Mutations in a nanobody directed at the UPF0250 protein HI_0028

The nanobody covered a mixed surface of helices and β-strands on HI_0028, a UPF0250 protein from Pasteurellaceae. This surface presented aliphatic and aromatic side chains, several charged residues, and backbone groups available for hydrogen bonding. All structures and outcomes described here came from computed predictions, and no affinity was measured.

Target sequence: MTIENDYAKLKELMEFPAKMTFKVAGINREGLAQDLIQVVQKYIKGDYIPKEKRSSKGTYNSVSIDIIAENFDQVETLYKELAKVEGVKMVI

Starting nanobody: QLQLVESGGGLVQAGGSLRLSCTASGSSIAMGWFRQGPGKEREFVAVINLIVDIPYYVDSVKGRFTISRDNAKNTLYLQMNSLKSEDTAVYYCAAKGFGDVDSAYWGKGTRVTVSS

Folding the sequences together gives this model.
């Protein structure tokens, strides 16, 4: 029995509105969290309080942003646009 | 509750290749691999964002390791080429579930030993 493509079906499996946390790893620079929030605000207006953690060696910063997405297009757009912010290394 | 089962570990000579597999019992936002070498902390190796199909790698494995997914099998792969003794570790599959930044699921690991 072949298991169908799960990530191709994610669009069909997700129910909206959806509470989600976007976790962003990036270089440890001033303004990273603020720049990420500006991107989120462009697509989903709200009051965001980012949670920041520095890596054990201090080279990277992890920024977590809780959102409520209204549809899958918002989720896809945010994953793509947050990755374009200066210094971002990973968005999951 | 998401369950992850790794396989494909073993003993291989330096310069050789191995492919690790991780089969998941359900859907997740992201899946990836971590490893823990002898006397070392667990370290990130690779992850793929399953929403947008974007992979990320630690610098030390770029160009040698490839993360991929078989859409038909709900299985994550790590193709490891040009293996070095420094790659010796227990490799853990990990997954991030929906809606929770602290929700991480881990497999029990598969051992990779690279001999010189």
């Amino acid at each position: 029995m072949t298991i169908e493509n799960d990530y191709a079906k994610l669009k069909e499996l997700m129910e909206f509105p959806a509470k989600m946390t976007f976790k962003v790893a990036g270089i440890n620079r001033e303004g990273l969290a603020q720049d990420l929030i500006q991107v989120v605000q462009k697509y989903i207006k709200g009051d965001y309080i980012p949670k920041e953690k520095r890596s054990s060696k201090g080279t990277y910063n992890s920024v977590s942003i809780d959102i409520i997405a209204e549809n899958f297009d918002q989720v896809e757009t945010l994953y793509k646009e947050l990755a374009k912010v200066e210094g971002v290394k990973m968005v999951i | 509750q998401l369950q992850l089962v790794e396989s494909g570990g073993g003993l291989v000579q330096a310069g050789g290749s191995l492919r690790l597999s991780c089969t998941a019992s359900g859907s997740s936002i992201a899946m990836g691999w971590f490893r823990q070498g002898p006397g070392k902390e667990r370290e990130f190796v690779a992850v793929i964002n399953l929403i947008v199909d974007i992979p990320y790698y630690v610098d030390s494995v770029k160009g040698r390791f490839t993360i991929s997914r078989d859409n038909a099998k709900n299985t994550l792969y790590l193709q490891m080429n040009s293996l070095k003794s420094e790659d010796t570790a227990v490799y853990y599959c990990a997954a991030k579930g929906f809606g929770d930044v602290d929700s991480a699921y881990w497999g029990k690991g598969t051992r990779v030993t690279v001999s010189s």

Residues were numbered sequentially along each chain, without an antibody numbering scheme. In the starting model, binder Ile29, Asn49, Ile51 and Val52 gathered around Tyr79 on a target helix, while binder Ala30, Phe44, Val47, Tyr56 and Lys96 covered the target strand from Lys89 to Ile92. Each trial mutated the incumbent, the best nanobody so far, and was compared with it.

Trial 1 introduced I51V, D53G and G99F and scored below the starting design. The shorter Val51 kept target Phe72, Val75, Glu76 and Tyr79 but no longer reached Leu10. Binder position 53 had no stable contact before or after, and Phe99 only grazed target Lys19. The lost packing may have mattered, but no mutation was tested alone.

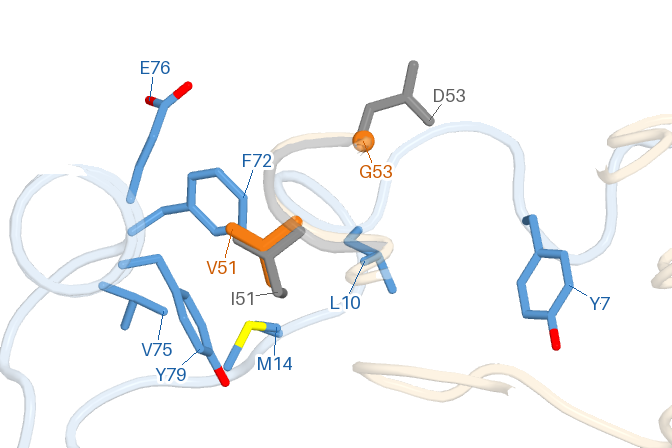
I51V and D53G near target Leu10, Phe72 and Tyr79, with old side chains in gray, new ones in orange and target residues in blue. In every panel, a dashed line is a polar contact in that particular model; the discussion ignores those that don't recur across predictions.

Trial 2 combined S27I, I51P and D53G, and the variant scored far below the incumbent. Binder Ser27 had brushed target Leu10 and Leu13, and Ile51 had packed among five helical target residues. The variant could not be placed reliably, so its contacts were unknown. Proline restricts the backbone and may have distorted the loop carrying position 51.

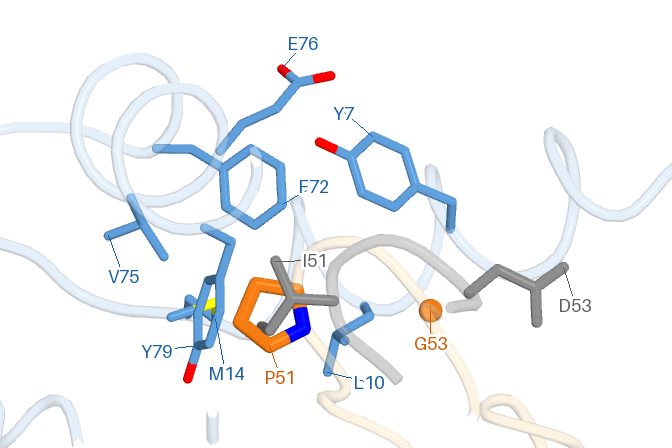
I51P and D53G, shown with target Tyr7, Leu10, Phe72 and Tyr79.

With G26N, D53L and D100H, trial 3 scored below the incumbent. None of the original residues had a persistent contact. Afterward, binder Leu53 lay against target Ile3, His100 skimmed target Lys19, and Asn26 remained unengaged. These contacts did not explain the decline.

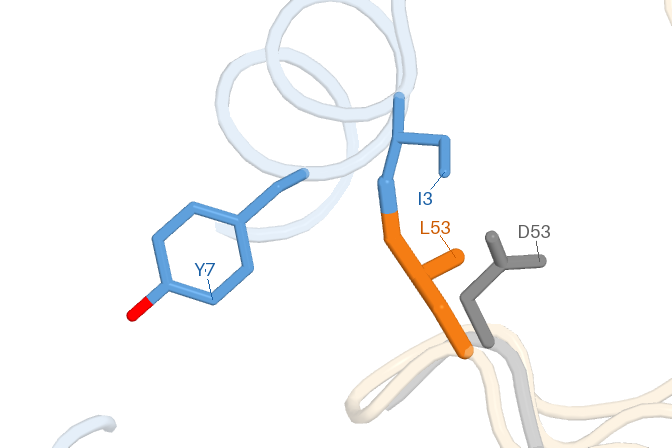
D53L beside target Ile3 and Tyr7.

Trial 4 made I51V, F98T and S103T and scored above the starting design, which it replaced as incumbent. Binder Val51 again gave up target Leu10 while keeping its other partners. Phe98 had packed against target Leu10 and Met14, which the smaller Thr98 scarcely reached, and binder position 103 stayed out of contact. The contacts offered no clear reason for the gain. Since I51V also appeared in trial 1, the accompanying mutations evidently made the difference between the two outcomes.

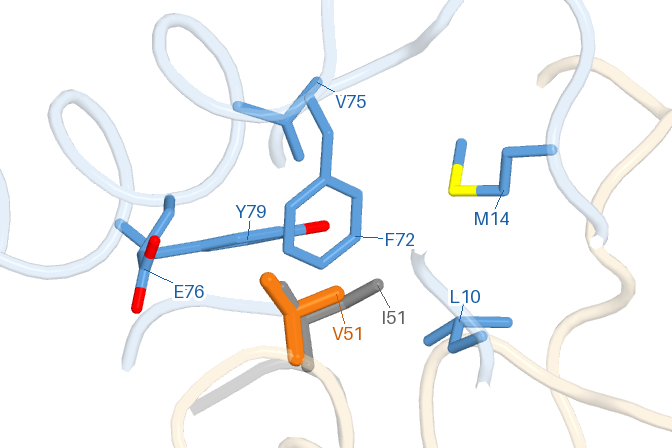
I51V among target Leu10, Phe72, Val75, Glu76 and Tyr79.

In trial 5, A30N and Y56Q together scored far below the new incumbent. Binder Ala30 had rested on target Ile92, while Tyr56 had lain across target Lys89 and Met90 and hydrogen bonded to the Val91 backbone. No dependable pose emerged for the variant. Two polar amides may have been a poor match for this largely nonpolar stretch of strand.

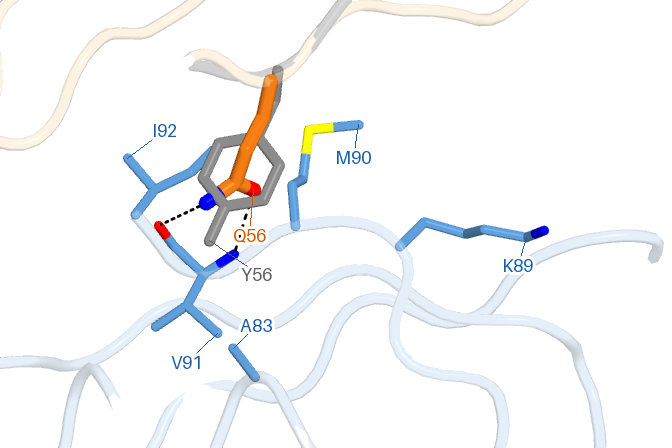
Y56Q opposite target Ala83 and Lys89 through Ile92.

Trial 6, carrying A30V, L50V and Y56F, scored far below the incumbent as well, and its placement was uncertain. Binder Leu50 had made only marginal contact with target Leu10. Phenylalanine lacks the hydroxyl that Tyr56 had offered to the target Val91 backbone, and a branched Val30 needs more room beside target Ile92. Either change could have contributed.

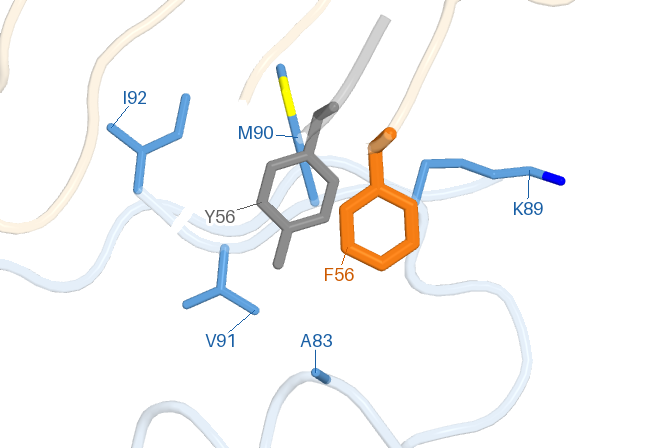
Y56F with target Lys89, Met90 and Val91.

Trial 7 paired S28F with Y56L and scored far below the incumbent. A bulky ring replaced binder Ser28, at the fringe of target Leu10, and leucine removed both the ring and the hydroxyl that Tyr56 had presented to the target strand. The model gave no trustworthy arrangement. Trials 5 to 7 together suggested a preference for tyrosine at position 56, although each included other mutations.

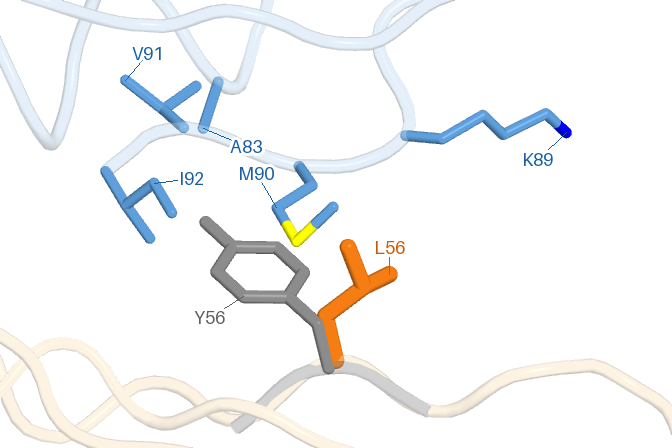
Y56L near target Lys89, Met90 and Val91, with the variant laid onto the earlier design's pose.

Trial 8 introduced D53G, D102A and A104L, scored above the incumbent and was carried forward. Binder Asp102 had hardly touched target Thr21, whereas Ala102 packed against target Lys19 and used its backbone to hydrogen bond with the Lys19 backbone and with Thr21. Leu104 reached target Ile92, which Ala104 had not, and Gly53 made no lasting contact. The pose shifted, bringing binder Phe34 onto target Met90 and binder Phe44 onto target Ala25 and Lys89. Packing was lost between Val51 and target Val75 and between Lys96 and target Ile92. Broader coverage of the strands plausibly outweighed those losses.

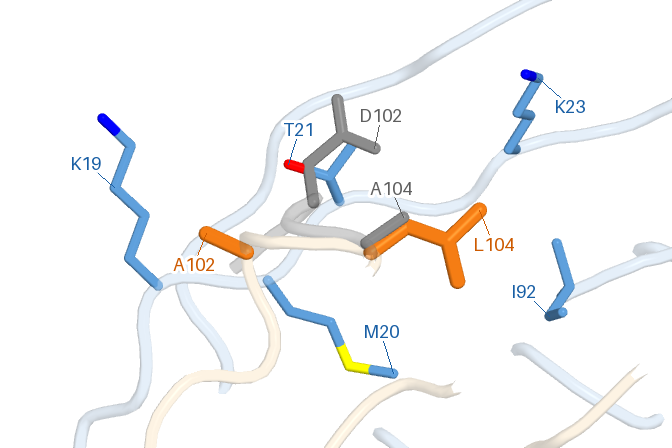
D102A and A104L beside target Lys19, Thr21 and Ile92, with the old binder laid onto the new pose.

The G99N, V101P and L104A variant of trial 9 scored far below the incumbent and had no reliable pose. Binder Gly99 had been free of stable contacts, but Val101 had packed against target Met14 and Met20 and formed a backbone-to-backbone hydrogen bond with Thr21. Proline, which has no amide hydrogen, may have disrupted that pairing. Alanine at position 104 also removed the side chain length that had reached target Ile92.

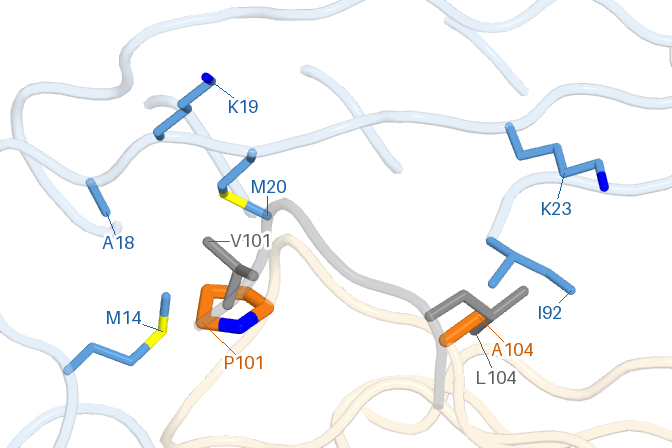
V101P and L104A with target Met14, Lys19, Met20 and Ile92.

Trial 10 tested V52I and L104E and scored far below the incumbent. Like valine, Ile52 packed against target Tyr79 and Lys80, and the binder backbone at positions 52 and 53 gained hydrogen bonds to target Tyr7. Glu104 exchanged packing on target Ile92 for a salt bridge with Lys23. Meanwhile, binder Phe34 and Phe44 lost the strand contacts acquired in trial 8. The new polar interactions apparently did not compensate for the lost packing.

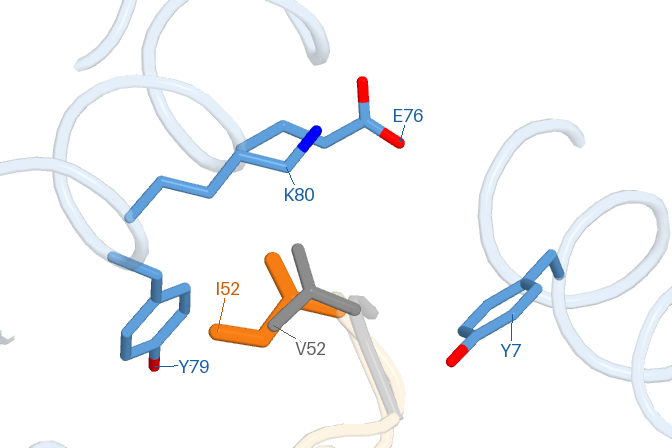
V52I near target Tyr7, Glu76, Tyr79 and Lys80.

V51M and K96W, made in trial 11, scored far below the incumbent. Binder Val51 had fitted against target Phe72, Glu76 and Tyr79, and Lys96 had hydrogen bonded to the backbones of target Thr21 and Ile92. The variant's position was unresolved. A rigid indole probably could not bridge those groups as the lysine amine had, though the longer methionine may also have interfered.

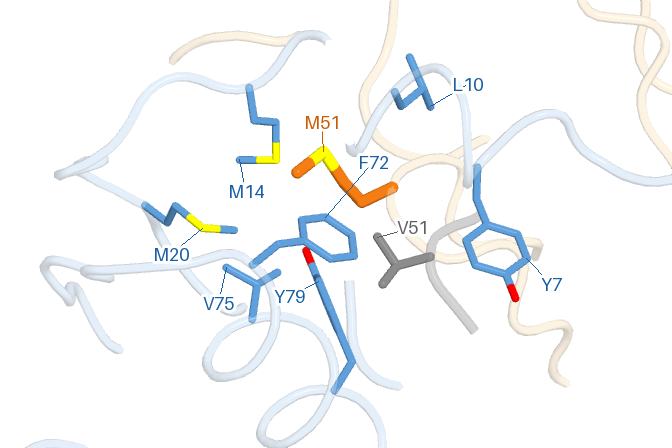
V51M among target Leu10, Met14, Phe72 and Tyr79.

Trial 12 brought in P55T and G99F, scored above the incumbent and succeeded it. Phe99 packed against target Leu13, where glycine had offered nothing, while binder position 55 remained out of contact. Elsewhere, binder Lys96, Thr98 and Leu104 gained packing on target Ile92, Leu10 and Lys23, respectively. The binder lost a hydrogen bond from Asp59 to target Tyr60 and a contact from Asn71 to target Asp6. Covering the helix leucines was a plausible source of the gain. Phe99 had not packed there in trial 1, so its value probably depended on the surrounding design.

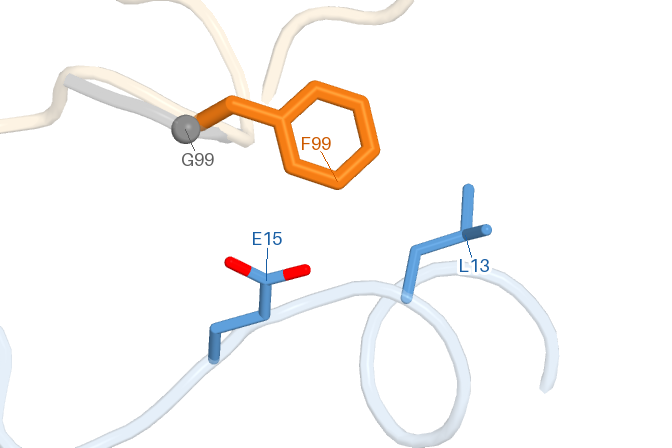
G99F beside target Leu13 and Glu15.

Trial 13 combined A30W, L50Y and Y56M and scored below the incumbent. Trp30 retained the contact with target Ile92, and Met56 kept target Lys89, Met90 and Val91 while adding Ala83 and Val88. Leu50 had by then packed against target Asp6, but Tyr50 only brushed target Leu10. Binder Ile29 lost target Leu10, binder Glu41 lost its hydrogen bonds to target Ser56, and binder Lys40 approached the like-charged target Lys57. These costs may have exceeded any benefit from methionine's wider reach.

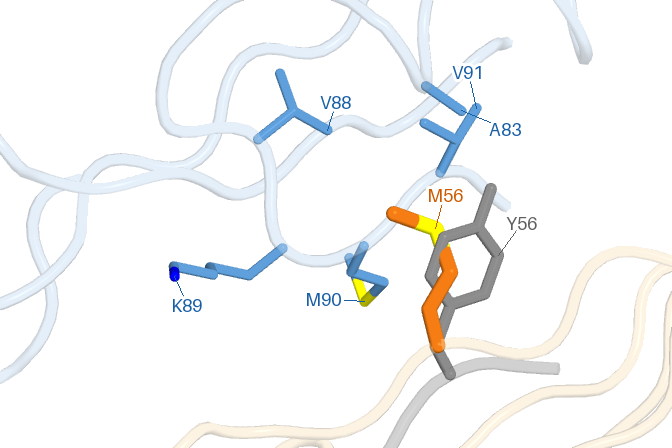
Y56M opposite target Ala83 and Val88 through Val91.

In trial 14, the S28A and N49I variant scored far below the incumbent and could not be positioned with confidence. Binder Ser28 had only skirted target Leu10, whereas Asn49 had packed against target Tyr79. A β-branched isoleucine may have fitted poorly beside that ring, although an effect of S28A could not be excluded.

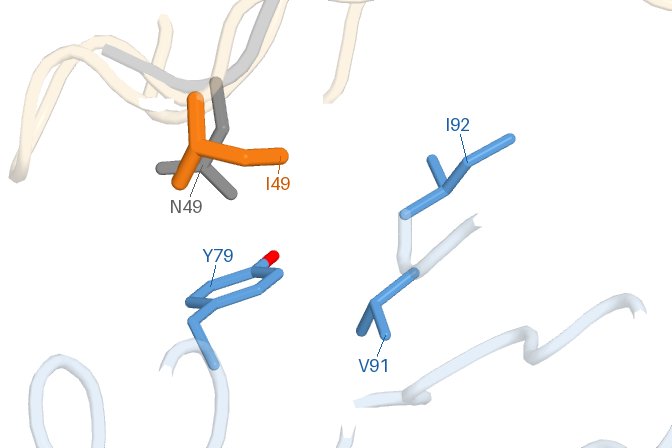
N49I with target Tyr79, Val91 and Ile92.

Trial 15 made V47F, Y56Q and F99V and scored below the incumbent. Phe47 contacted target Met90 and Ile92, as valine had. Gln56 hydrogen bonded to the target Val91 backbone but packed only against Met90, and Val99 fell short of target Leu13. Binder Phe34 moved from target Met90 to Ile92, which binder Ala30 no longer touched. Binder Glu41 traded a hydrogen bond to target Ser56 for packing, and binder Lys40 again neared target Lys57. Reduced coverage at positions 56 and 99 was one likely cost.

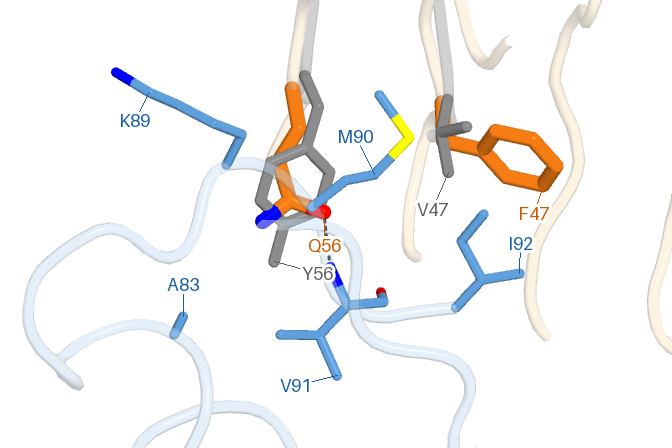
Y56Q and V47F along target Lys89 through Ile92.

With S27D, V47M and K96Y, trial 16 scored far below the incumbent. Asp27 formed a salt bridge with target Lys9 in place of serine's glancing contacts, and Met47 kept target Met90 and Ile92. Tyr96 still packed against target Ile92 but made neither of lysine's hydrogen bonds. The pose shifted, and binder Ile29 lost target Leu10, Met14 and Tyr79, although binder Asn49 and Tyr56 gained hydrogen bonds to the target Val91 backbone and Phe99 reached target Met14. Together with trial 11, this suggested that Lys96 helped to position the nanobody.

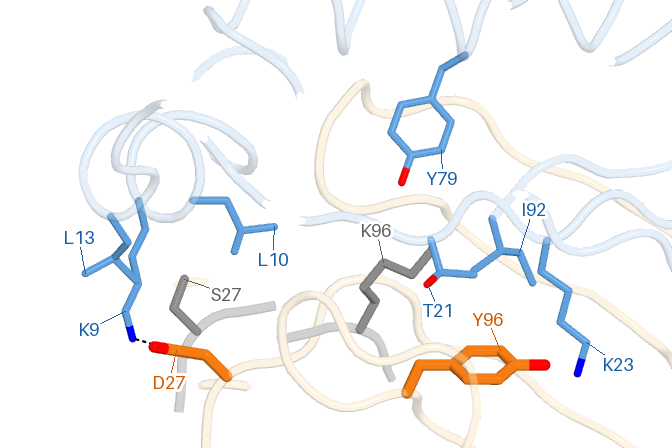
K96Y and S27D with target Lys9, Leu10, Thr21 and Ile92.

Trial 17 introduced V47P, Y56M and F99I and scored below the incumbent. Pro47 kept target Met90 but lost Ile92, Met56 exchanged target Val91 for Ala83, and Ile99 did not hold target Leu13. Binder Val52 and Thr98 also lost target Tyr79 and Leu10, respectively. New contacts, including binder Phe34 on target Ile92 and a hydrogen bond from binder Ser27 to target Lys9, seemingly did not offset the thinner packing.

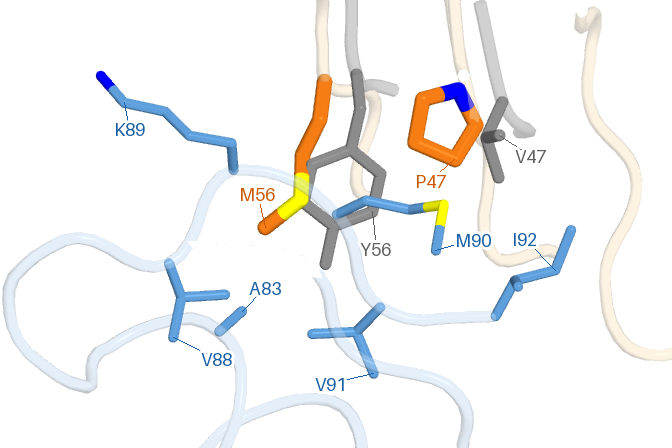
Y56M and V47P near target Ala83, Met90, Val91 and Ile92.

The best design overall was that of trial 12, which carried I51V, D53G, P55T, F98T, G99F, D102A, S103T and A104L. It scored far above the starting nanobody, and its interface was predicted with confidence.

Final nanobody: QLQLVESGGGLVQAGGSLRLSCTASGSSIAMGWFRQGPGKEREFVAVINLVVGITYYVDSVKGRFTISRDNAKNTLYLQMNSLKSEDTAVYYCAAKGTFDVATLYWGKGTRVTVSS

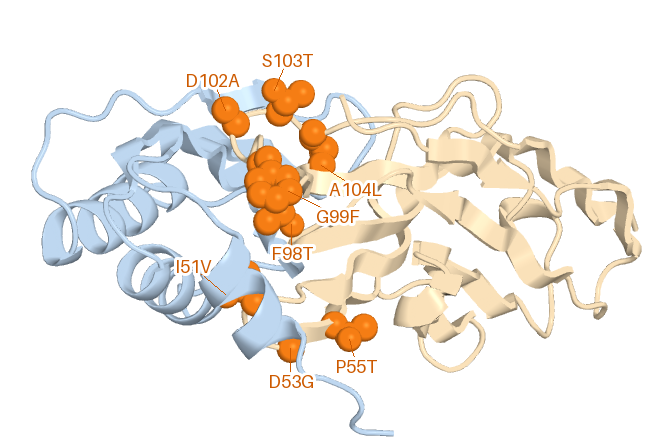
The whole final complex, with the target in pale blue, the binder in pale orange and side chains that differ from the start as orange spheres.

The predictions favored a binder that covered the target's strands and helices together. Over target Lys89 to Ile92, they favored a small Ala30, aliphatic Val47 and Leu104, and aromatic Phe34, Phe44 and Tyr56. Around target Tyr79, the preferred design placed aliphatic Ile29, Val51 and Val52 alongside Asn49, while Thr98 and an aromatic Phe99 covered target Leu13. Its polar anchors included Lys96, bridging the backbones of target Thr21 and Ile92, and the main chain of Val101 and Ala102, paired with target Thr21 and Lys19. At the margins, binder Glu41 hydrogen bonded to target Ser55 and Ser56, and binder Arg69 formed a salt bridge with target Asp6.

The predictions disfavored variants with proline at binder positions 47, 51 or 101, an aromatic residue at 96, or replacements of Ala30, Asn49, Tyr56, Phe99 or Leu104. Because mutations were always made in groups, these preferences remained inferences. In general, the models favored preserving nonpolar packing and backbone hydrogen bonds over gaining a salt bridge at their expense.